# Nanobody mutations at the interface with a PD-(D/E)XK endonuclease-like domain-containing protein

Target sequence: MKRIVLSPSSLSLFLECPRCFWLQVVKGVRRPASVFPSLPSGMDKILKEHFDRHRRENTHPEELHNLKGRLFQDIERLKVWRNPSRGLRFEDPETGIILMGAIDDLFITEDGLYAPIDFKTRGFPVKENTANSSQNQMDIYTFLLEKNGLNPARFAILLYYHPIMVNSFCNVEFHAETVKIPTNPKNAESVFYKAIEVIRGEIPERSKNCEFCNWSLKTSIERLEI

Starting nanobody: QVQLQESGGGLVQAGGSLRLSCAASGNIAIIIVMGWYRQAPGKERELVASIGDSGRTYYADSVKGRFTISRDNAKNTVYLQMNSLKPEDTAVYYCAASSIVSAGFLSMLRTGSTYWGQGTQVTVSS

Folding the sequences together gives this model.
Amino acid sequence: MKRIVLSPSSLSLFLECPRCFWLQVVKGVRRPASVFPSLPSGMDKILKEHFDRHRRENTHPEELHNLKGRLFQDIERLKVWRNPSRGLRFEDPETGIILMGAIDDLFITEDGLYAPIDFKTRGFPVKENTANSSQNQMDIYTFLLEKNGLNPARFAILLYYHPIMVNSFCNVEFHAETVKIPTNPKNAESVFYKAIEVIRGEIPERSKNCEFCNWSLKTSIERLEI
Amino acid sequence: QVQLQESGGGLVQAGGSLRLSCAASGNIAIIIVMGWYRQAPGKERELVASIGDSGRTYYADSVKGRFTISRDNAKNTVYLQMNSLKPEDTAVYYCAASSIVSAGFLSMLRTGSTYWGQGTQVTVSS
């Protein structure tokens, strides 16, 4: 039996539709794949280089100038935590199921508490509720920090980048917005163990709000008429 | 989720001073920046001064050299010391706090992401 490894994305799937989650994790039946946009991945790479340059120069990135604290300085440890295969992890001792996540960067408060930093690429400025879609991901990172011996802050830092103009040299200028959100590692723990209960049980019932389950039902009905 | 309580407004003669206070409560850990806006009758609400958690400050040109913003982290309170008051400083002053800030420009409190106090009247008689 292969070791089951869960991630922020698989727990997000669980919260969206437990049935789709169960099918993917237990039976290997995945939702249809969508095209993965490369721009956020490219931005993540150059933003990590941007923050690493500030770390080497012992300077403070402008995105963090209003915050009281500093960047995590041990780049070799950070490289490990940035790697999805070697990142932060927690294994449930009863089931052997693993929760794993890779962080973008790490902030240290003056009191010595750790807050995750996550880079986000958007097309437009941040709205009041934009960060809601990242709440569970930040709770999971905070839980993983705690389980790996890093005393967590009560917040995470989201750095949103969006384009604002193309200049006369055809360079696209991006603007950054810094958002602090509250974090709750107990929420992540609760979600993780609920997902484990579902993995160990029978296939969950259809959710009426899941477009994929609804489409699957529709196609099954039409097939019976053939 | 964040509550702001203002105090210290009132009536003062031109050339006088007032000190506004704004105490924050609730989920204050997510606040990046606090400050004051003001709104005179018939005018748009304008940013007066702001201060980040790091202590970085911003002042509108119209108040530079006359107003001083400061904070007491132990009390989660921000102060606006207003000196050399002029009749054009007459307005309702609103405390504001935000968990969202534009990089490199502390003066940009986002309207939809800002917590507001109830306002305190400042009246400067000529």

The site on the target, a PD-(D/E)XK endonuclease-like domain-containing protein, centered on a strand (His175 to Pro182) and a helix running into a loop (Glu62 to Lys68). The nanobody's CDR3 paired backbones with the strand, CDR2 met the helix and loop, and CDR1 packed against strand and loop.

Numbering is sequential along each chain, and all mutations were in the binder. Structures and binding effects were both evaluated by computation, not measured. The template is the best design at each step, initially the starting nanobody.

## Step 1

Asp53 to Glu with Ser99 to Asn was predicted to be beneficial and gave a new template. Asp53 had made only a backbone hydrogen bond to target Asn66. Glu53, one methylene longer, kept it, packed against target Leu67 and Lys68, bonded to the Lys68 backbone and formed a salt bridge with target Lys180. Asn99 added a second hydrogen bond to the Lys180 backbone. Either mutation could explain the gain.

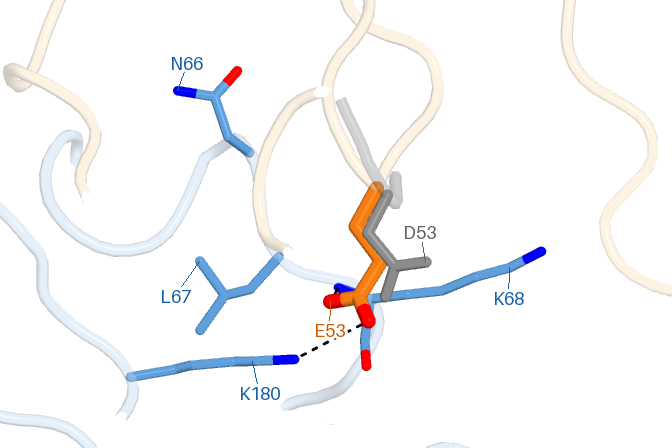
Asp53 to Glu (old side chain gray, new orange) with target Asn66, Leu67, Lys68 and Lys180 (blue). These views use one predicted model apiece and draw its polar contacts as dashes; some don't hold up in repeat predictions, and the text doesn't count them.

## Step 2

Gly52 to Ser with Asn99 to Tyr was predicted to be neutral, so the template stood. Ser52 gained a hydrogen bond and packing with target Asn66. Tyr99 reached target Val179 and the Glu128 backbone but gave up the extra bond to Lys180, perhaps offsetting those gains.

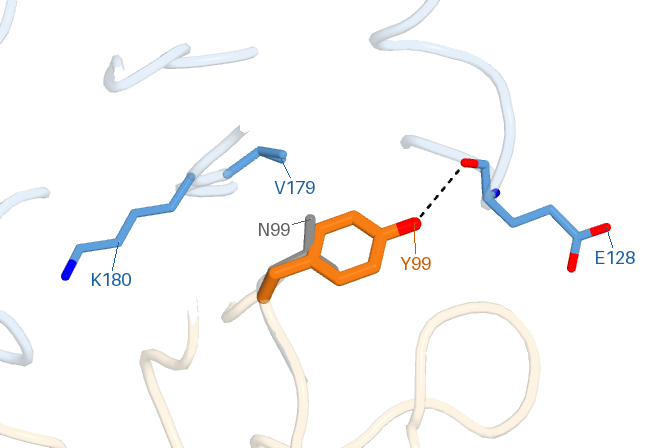
Asn99 to Tyr with target Glu128, Val179 and Lys180.

## Step 3

Combining Gly52 to Asn, Ala103 to Thr and Ser113 to Gly left computed binding about the same. Asn52 hydrogen-bonded to target Asn66, and Thr103 added packing against target Glu62. Binder Arg56, however, lost its salt bridge to Glu62, suggesting an even exchange.

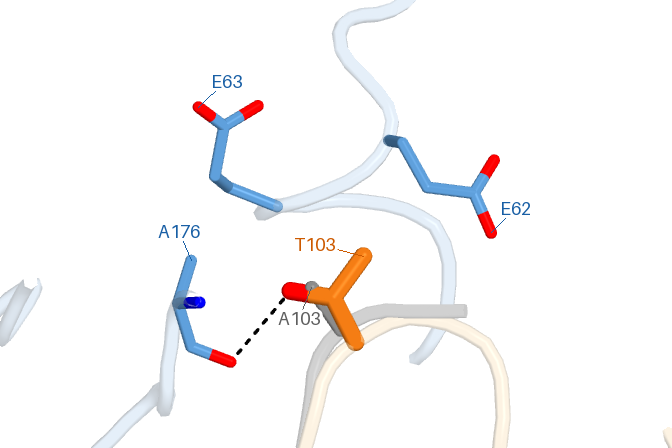
Ala103 to Thr with target Glu62, Glu63 and Ala176.

## Step 4

Gly104 to Pro, Leu106 to Asp and Ser113 to Gly were together predicted to be neutral. Proline, which has no backbone NH, lost glycine's hydrogen bond to target Glu62, and Asp106 lost leucine's packing against target Asn66. The contacts did not explain this tolerance.

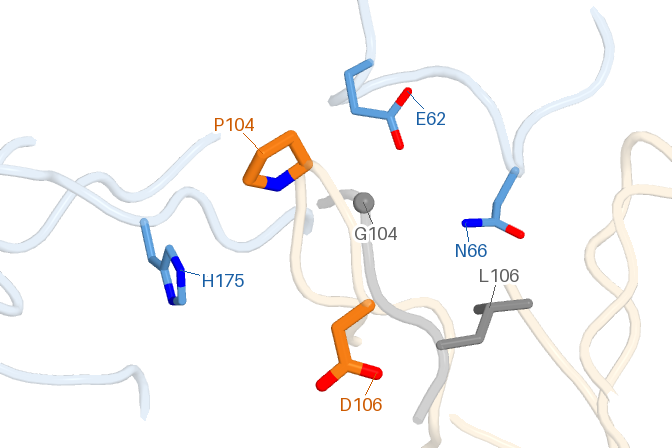
Gly104 to Pro and Leu106 to Asp with target Glu62, Asn66 and His175.

## Step 5

Gly52 to Ala with Leu106 to Pro was computed to be favorable, and both entered the template. Ala52 rested against target Asn66, which glycine had only grazed, while Pro106 largely withdrew from it. Binder Ser102 regained a hydrogen bond to target His175 that had been lost in step 1. The added methyl may have filled a gap, or proline may have stiffened CDR3.

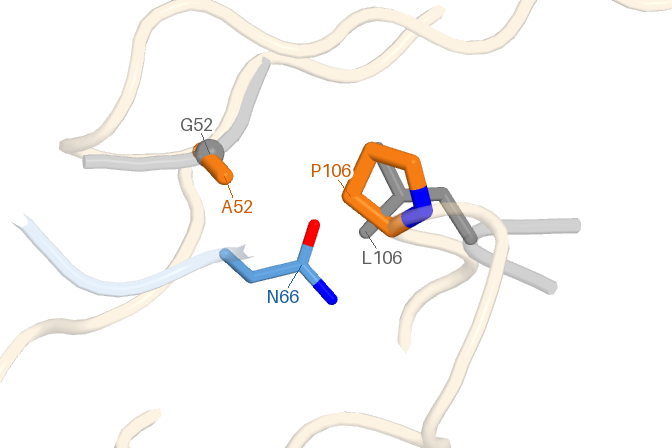
Gly52 to Ala and Leu106 to Pro with target Asn66.

## Step 6

No appreciable change was predicted for Val101 to Ile with Phe105 to Ser. Ile101 reproduced valine's packing against target Asn66 and its backbone bond to target Thr178. Phe105 had scarcely reached the target, so removing its ring probably cost little.

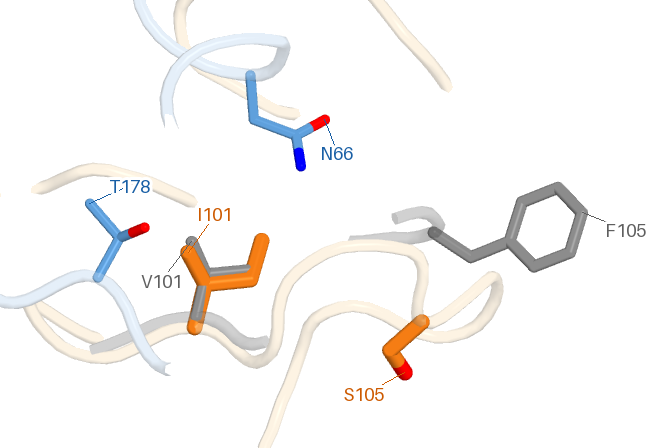
Val101 to Ile and Phe105 to Ser with target Asn66 and Thr178.

## Step 7

Ser54 to Ala, Phe105 to Ser and Ser113 to Val were jointly predicted to stabilize the complex and were carried forward. Ala54 kept the backbone bond to target Asn66 and traded serine's bond to the target His65 backbone for packing against Leu67. Positions 105 and 113 remained peripheral. A methyl beside the nonpolar leucine was a plausible source of the gain, although it was not tested alone.

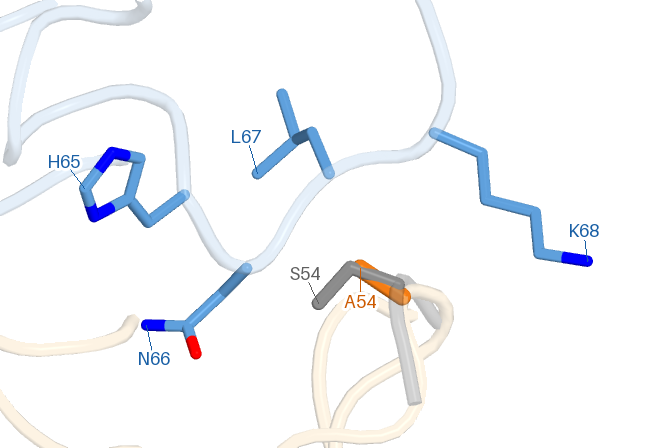
Ser54 to Ala with target His65, Asn66, Leu67 and Lys68.

## Step 8

Ala54 to Asp with Arg56 to Phe was computed to be unfavorable. The charged Asp54 lost contact with target Leu67, while Phe56 lost arginine's salt bridge to target Glu62 and its packing against His65. Either loss could have mattered.

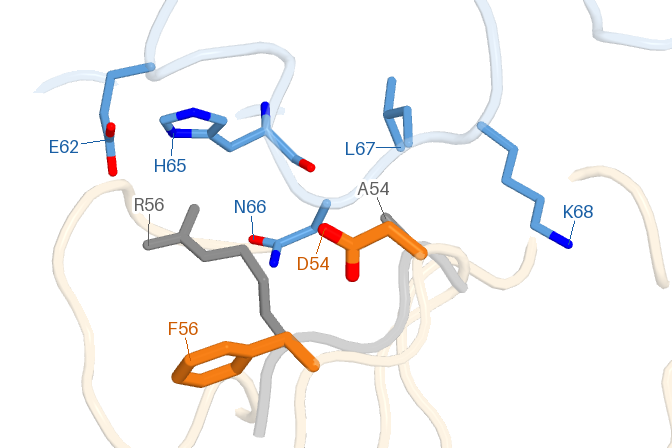
Ala54 to Asp and Arg56 to Phe with target Glu62, His65, Asn66 and Leu67.

## Step 9

Ala29 to Thr, Ile30 to Met and Ala54 to Tyr were together predicted to be strongly deleterious. Thr29 retained the backbone bond to target Lys180, and Met30 exchanged packing against Lys180 for target Phe155. Tyr54 lay against target Lys68, abandoning Leu67 and the backbone bond to Asn66. Its ring may have been too large to let CDR2 sit close.

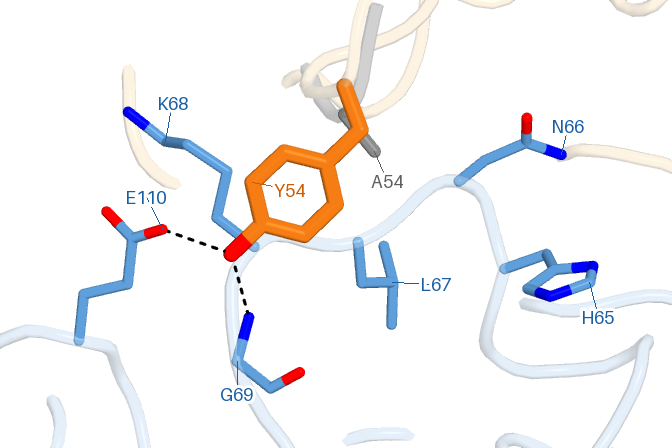
Ala54 to Tyr with target His65 through Gly69 and Glu110.

## Step 10

Pairing Asn99 to Tyr with Arg110 to Glu was predicted to destabilize the complex. Tyr99 made the same trade as in step 2, while Glu110 lost arginine's hydrogen bond to target His162 and packing against His175. Because Tyr99 had been tolerated in an earlier combination, the charge reversal was the likelier cause.

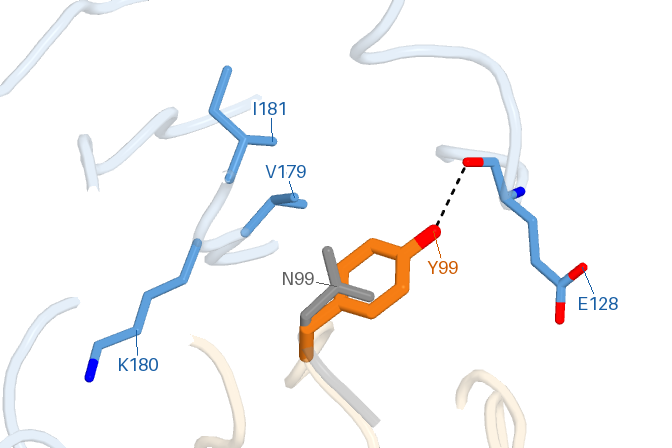
Asn99 to Tyr with target Glu128, Val179, Lys180 and Ile181.

## Step 11

For Ala54 to Val with Gly104 to Ala, the computed effect was unfavorable. Val54 kept alanine's contacts and added target Lys68. Ala104 lost the backbone bond to target Glu62, and binder Ser102 lost its bond to target His175. The Glu62 bond had been dispensable in step 4, so crowding by the branched valine may have contributed.

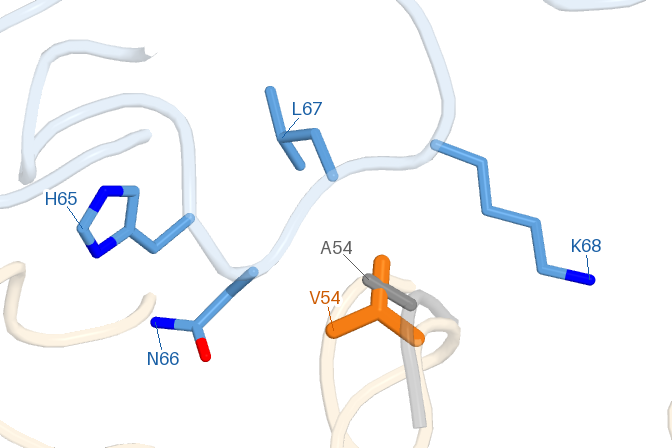
Ala54 to Val with target His65, Asn66, Leu67 and Lys68.

## Step 12

Ile32 to Met with Ala54 to Leu was predicted to destabilize the complex substantially. Met32 kept isoleucine's packing partners, and Leu54 added target Lys68. However, binder Glu53 lost its bond to the Lys68 backbone, and binder Arg56 and Ser102 also lost contacts. Bulk at position 54 may have displaced its neighbors.

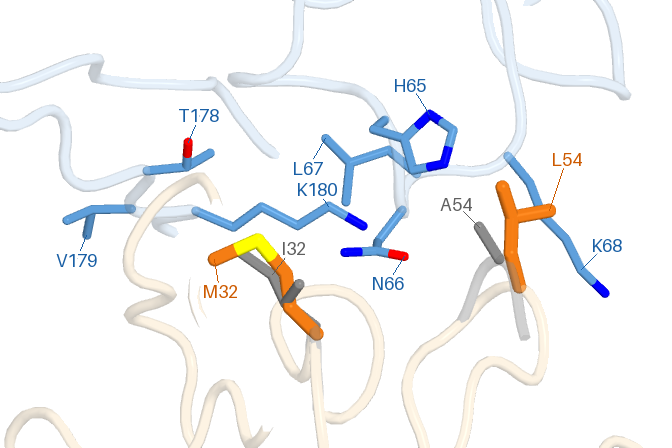
Ile32 to Met and Ala54 to Leu with target His65 through Lys68 and Thr178 through Lys180.

## Step 13

Glu53 to Gln with Ile100 to Val was predicted to be deleterious. Val100 still packed against target Val179. Gln53 rearranged its loop contacts and replaced the salt bridge to target Lys180 with a hydrogen bond. Since glutamine resembles glutamate in size, the missing charge was a likely cause.

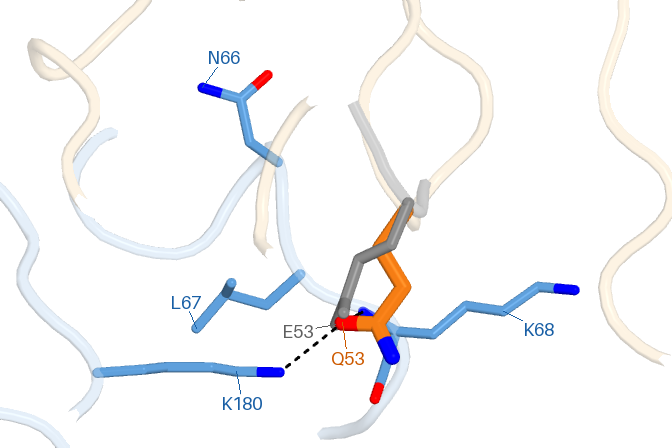
Glu53 to Gln with target Asn66, Leu67, Lys68 and Lys180.

## Step 14

Introducing Ile31 to Trp and Val101 to His was computed to be highly unfavorable. Position 31 went from marginal contact with target Lys180 to no lasting contact, and His101 kept valine's interactions with target Asn66 and Thr178. The contacts did not account for so large a penalty.

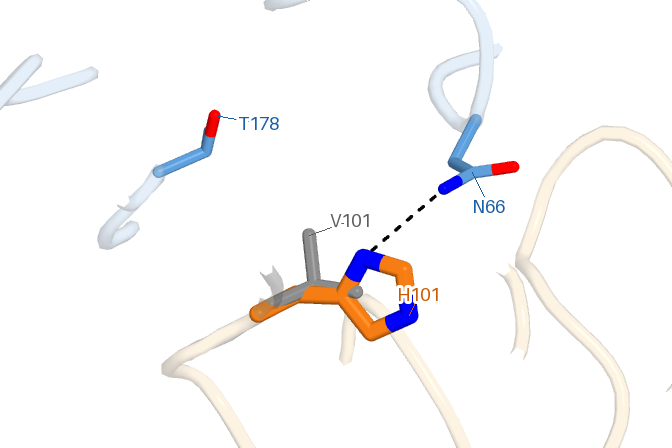
Val101 to His with target Asn66 and Thr178.

## Step 15

Ile100 to Thr with Ser107 to Pro was predicted to be neutral and was not retained. Threonine, branched like isoleucine, preserved the packing against target Val179, suggesting that this contact tolerated some polarity. Pro107 only brushed target Asn66.

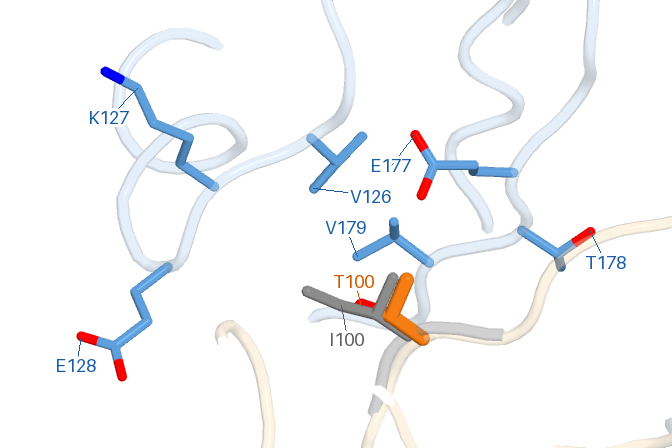
Ile100 to Thr with target Val126 through Glu128 and Glu177 through Val179.

## Step 16

Together, Arg56 to Ser, Ala103 to Glu and Ser105 to Asn were computed to be unfavorable. Ser56 bonded to target Asn66 but gave up the salt bridge to target Glu62, while Glu103 placed a negative charge beside that same glutamate. Lost attraction and added repulsion probably both contributed, as Asn105 stayed clear of the target.

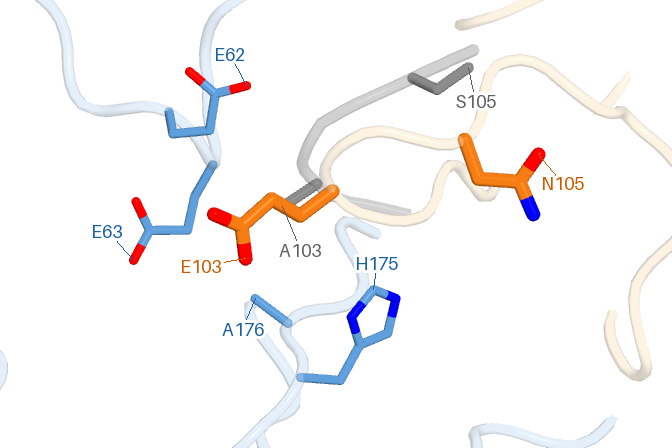
Ala103 to Glu and Ser105 to Asn with target Glu62, Glu63, His175 and Ala176.

## Step 17

Ile32 to Glu with Arg110 to Ser was predicted to be deleterious. Glu32 lost packing against target Val179 and put a charge beside target Leu67, likely a poor match for a nonpolar surface. Ser110 lost arginine's contacts with target His162 and His175, echoing step 10.

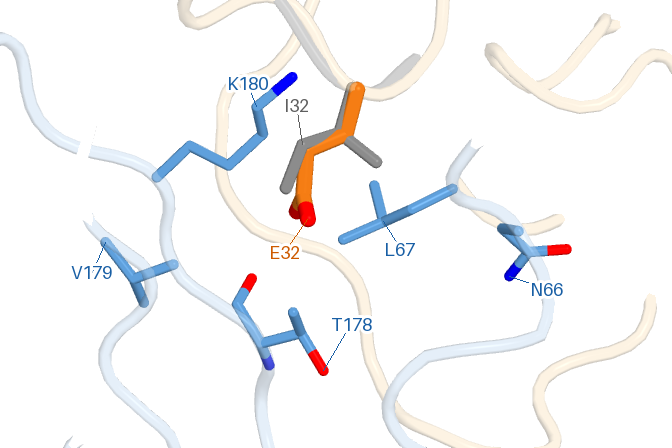
Ile32 to Glu with target Asn66, Leu67, Thr178, Val179 and Lys180.

## Final design and interface requirements

The template from step 7 was the best design, predicted to bind far better than the start through a confidently modelled interface. It carried Gly52 to Ala, Asp53 to Glu, Ser54 to Ala, Ser99 to Asn, Phe105 to Ser, Leu106 to Pro and Ser113 to Val.

Final sequence: QVQLQESGGGLVQAGGSLRLSCAASGNIAIIIVMGWYRQAPGKERELVASIAEAGRTYYADSVKGRFTISRDNAKNTVYLQMNSLKPEDTAVYYCAASNIVSAGSPSMLRTGVTYWGQGTQVTVSS

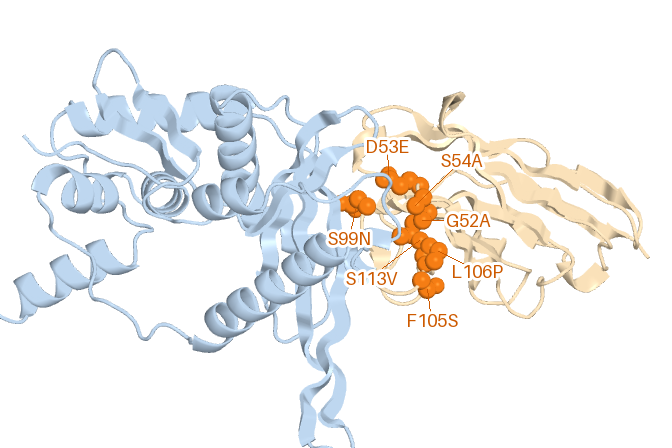
The final complex, with the target pale blue, the binder pale orange and side chains that differ from the start as orange spheres.

Because mutations came in groups, individual preferences remained inferences. The predictions favored a binder that paired its backbone at positions 99, 101 and 103 with target Lys180, Thr178 and Ala176, with Asn99 adding a hydrogen bond and Ile30, Ile32 and Val101 supplying nonpolar packing. They also favored small alanines at binder positions 52 and 54 against the target's Asn66 loop, Glu53 opposite target Lys180, Arg56 opposite target Glu62, and Arg110 beside target His162 and His175.

Binder positions 100, 105 to 107 and 113 appeared permissive. The predictions argued against removing the charges at 53, 56 or 110, placing acids at 32 or 103, and combining aromatic rings at 31 and 101. Most consistently, they disfavored enlarging position 54: every variant that replaced its alanine with a bigger side chain was predicted to bind less well.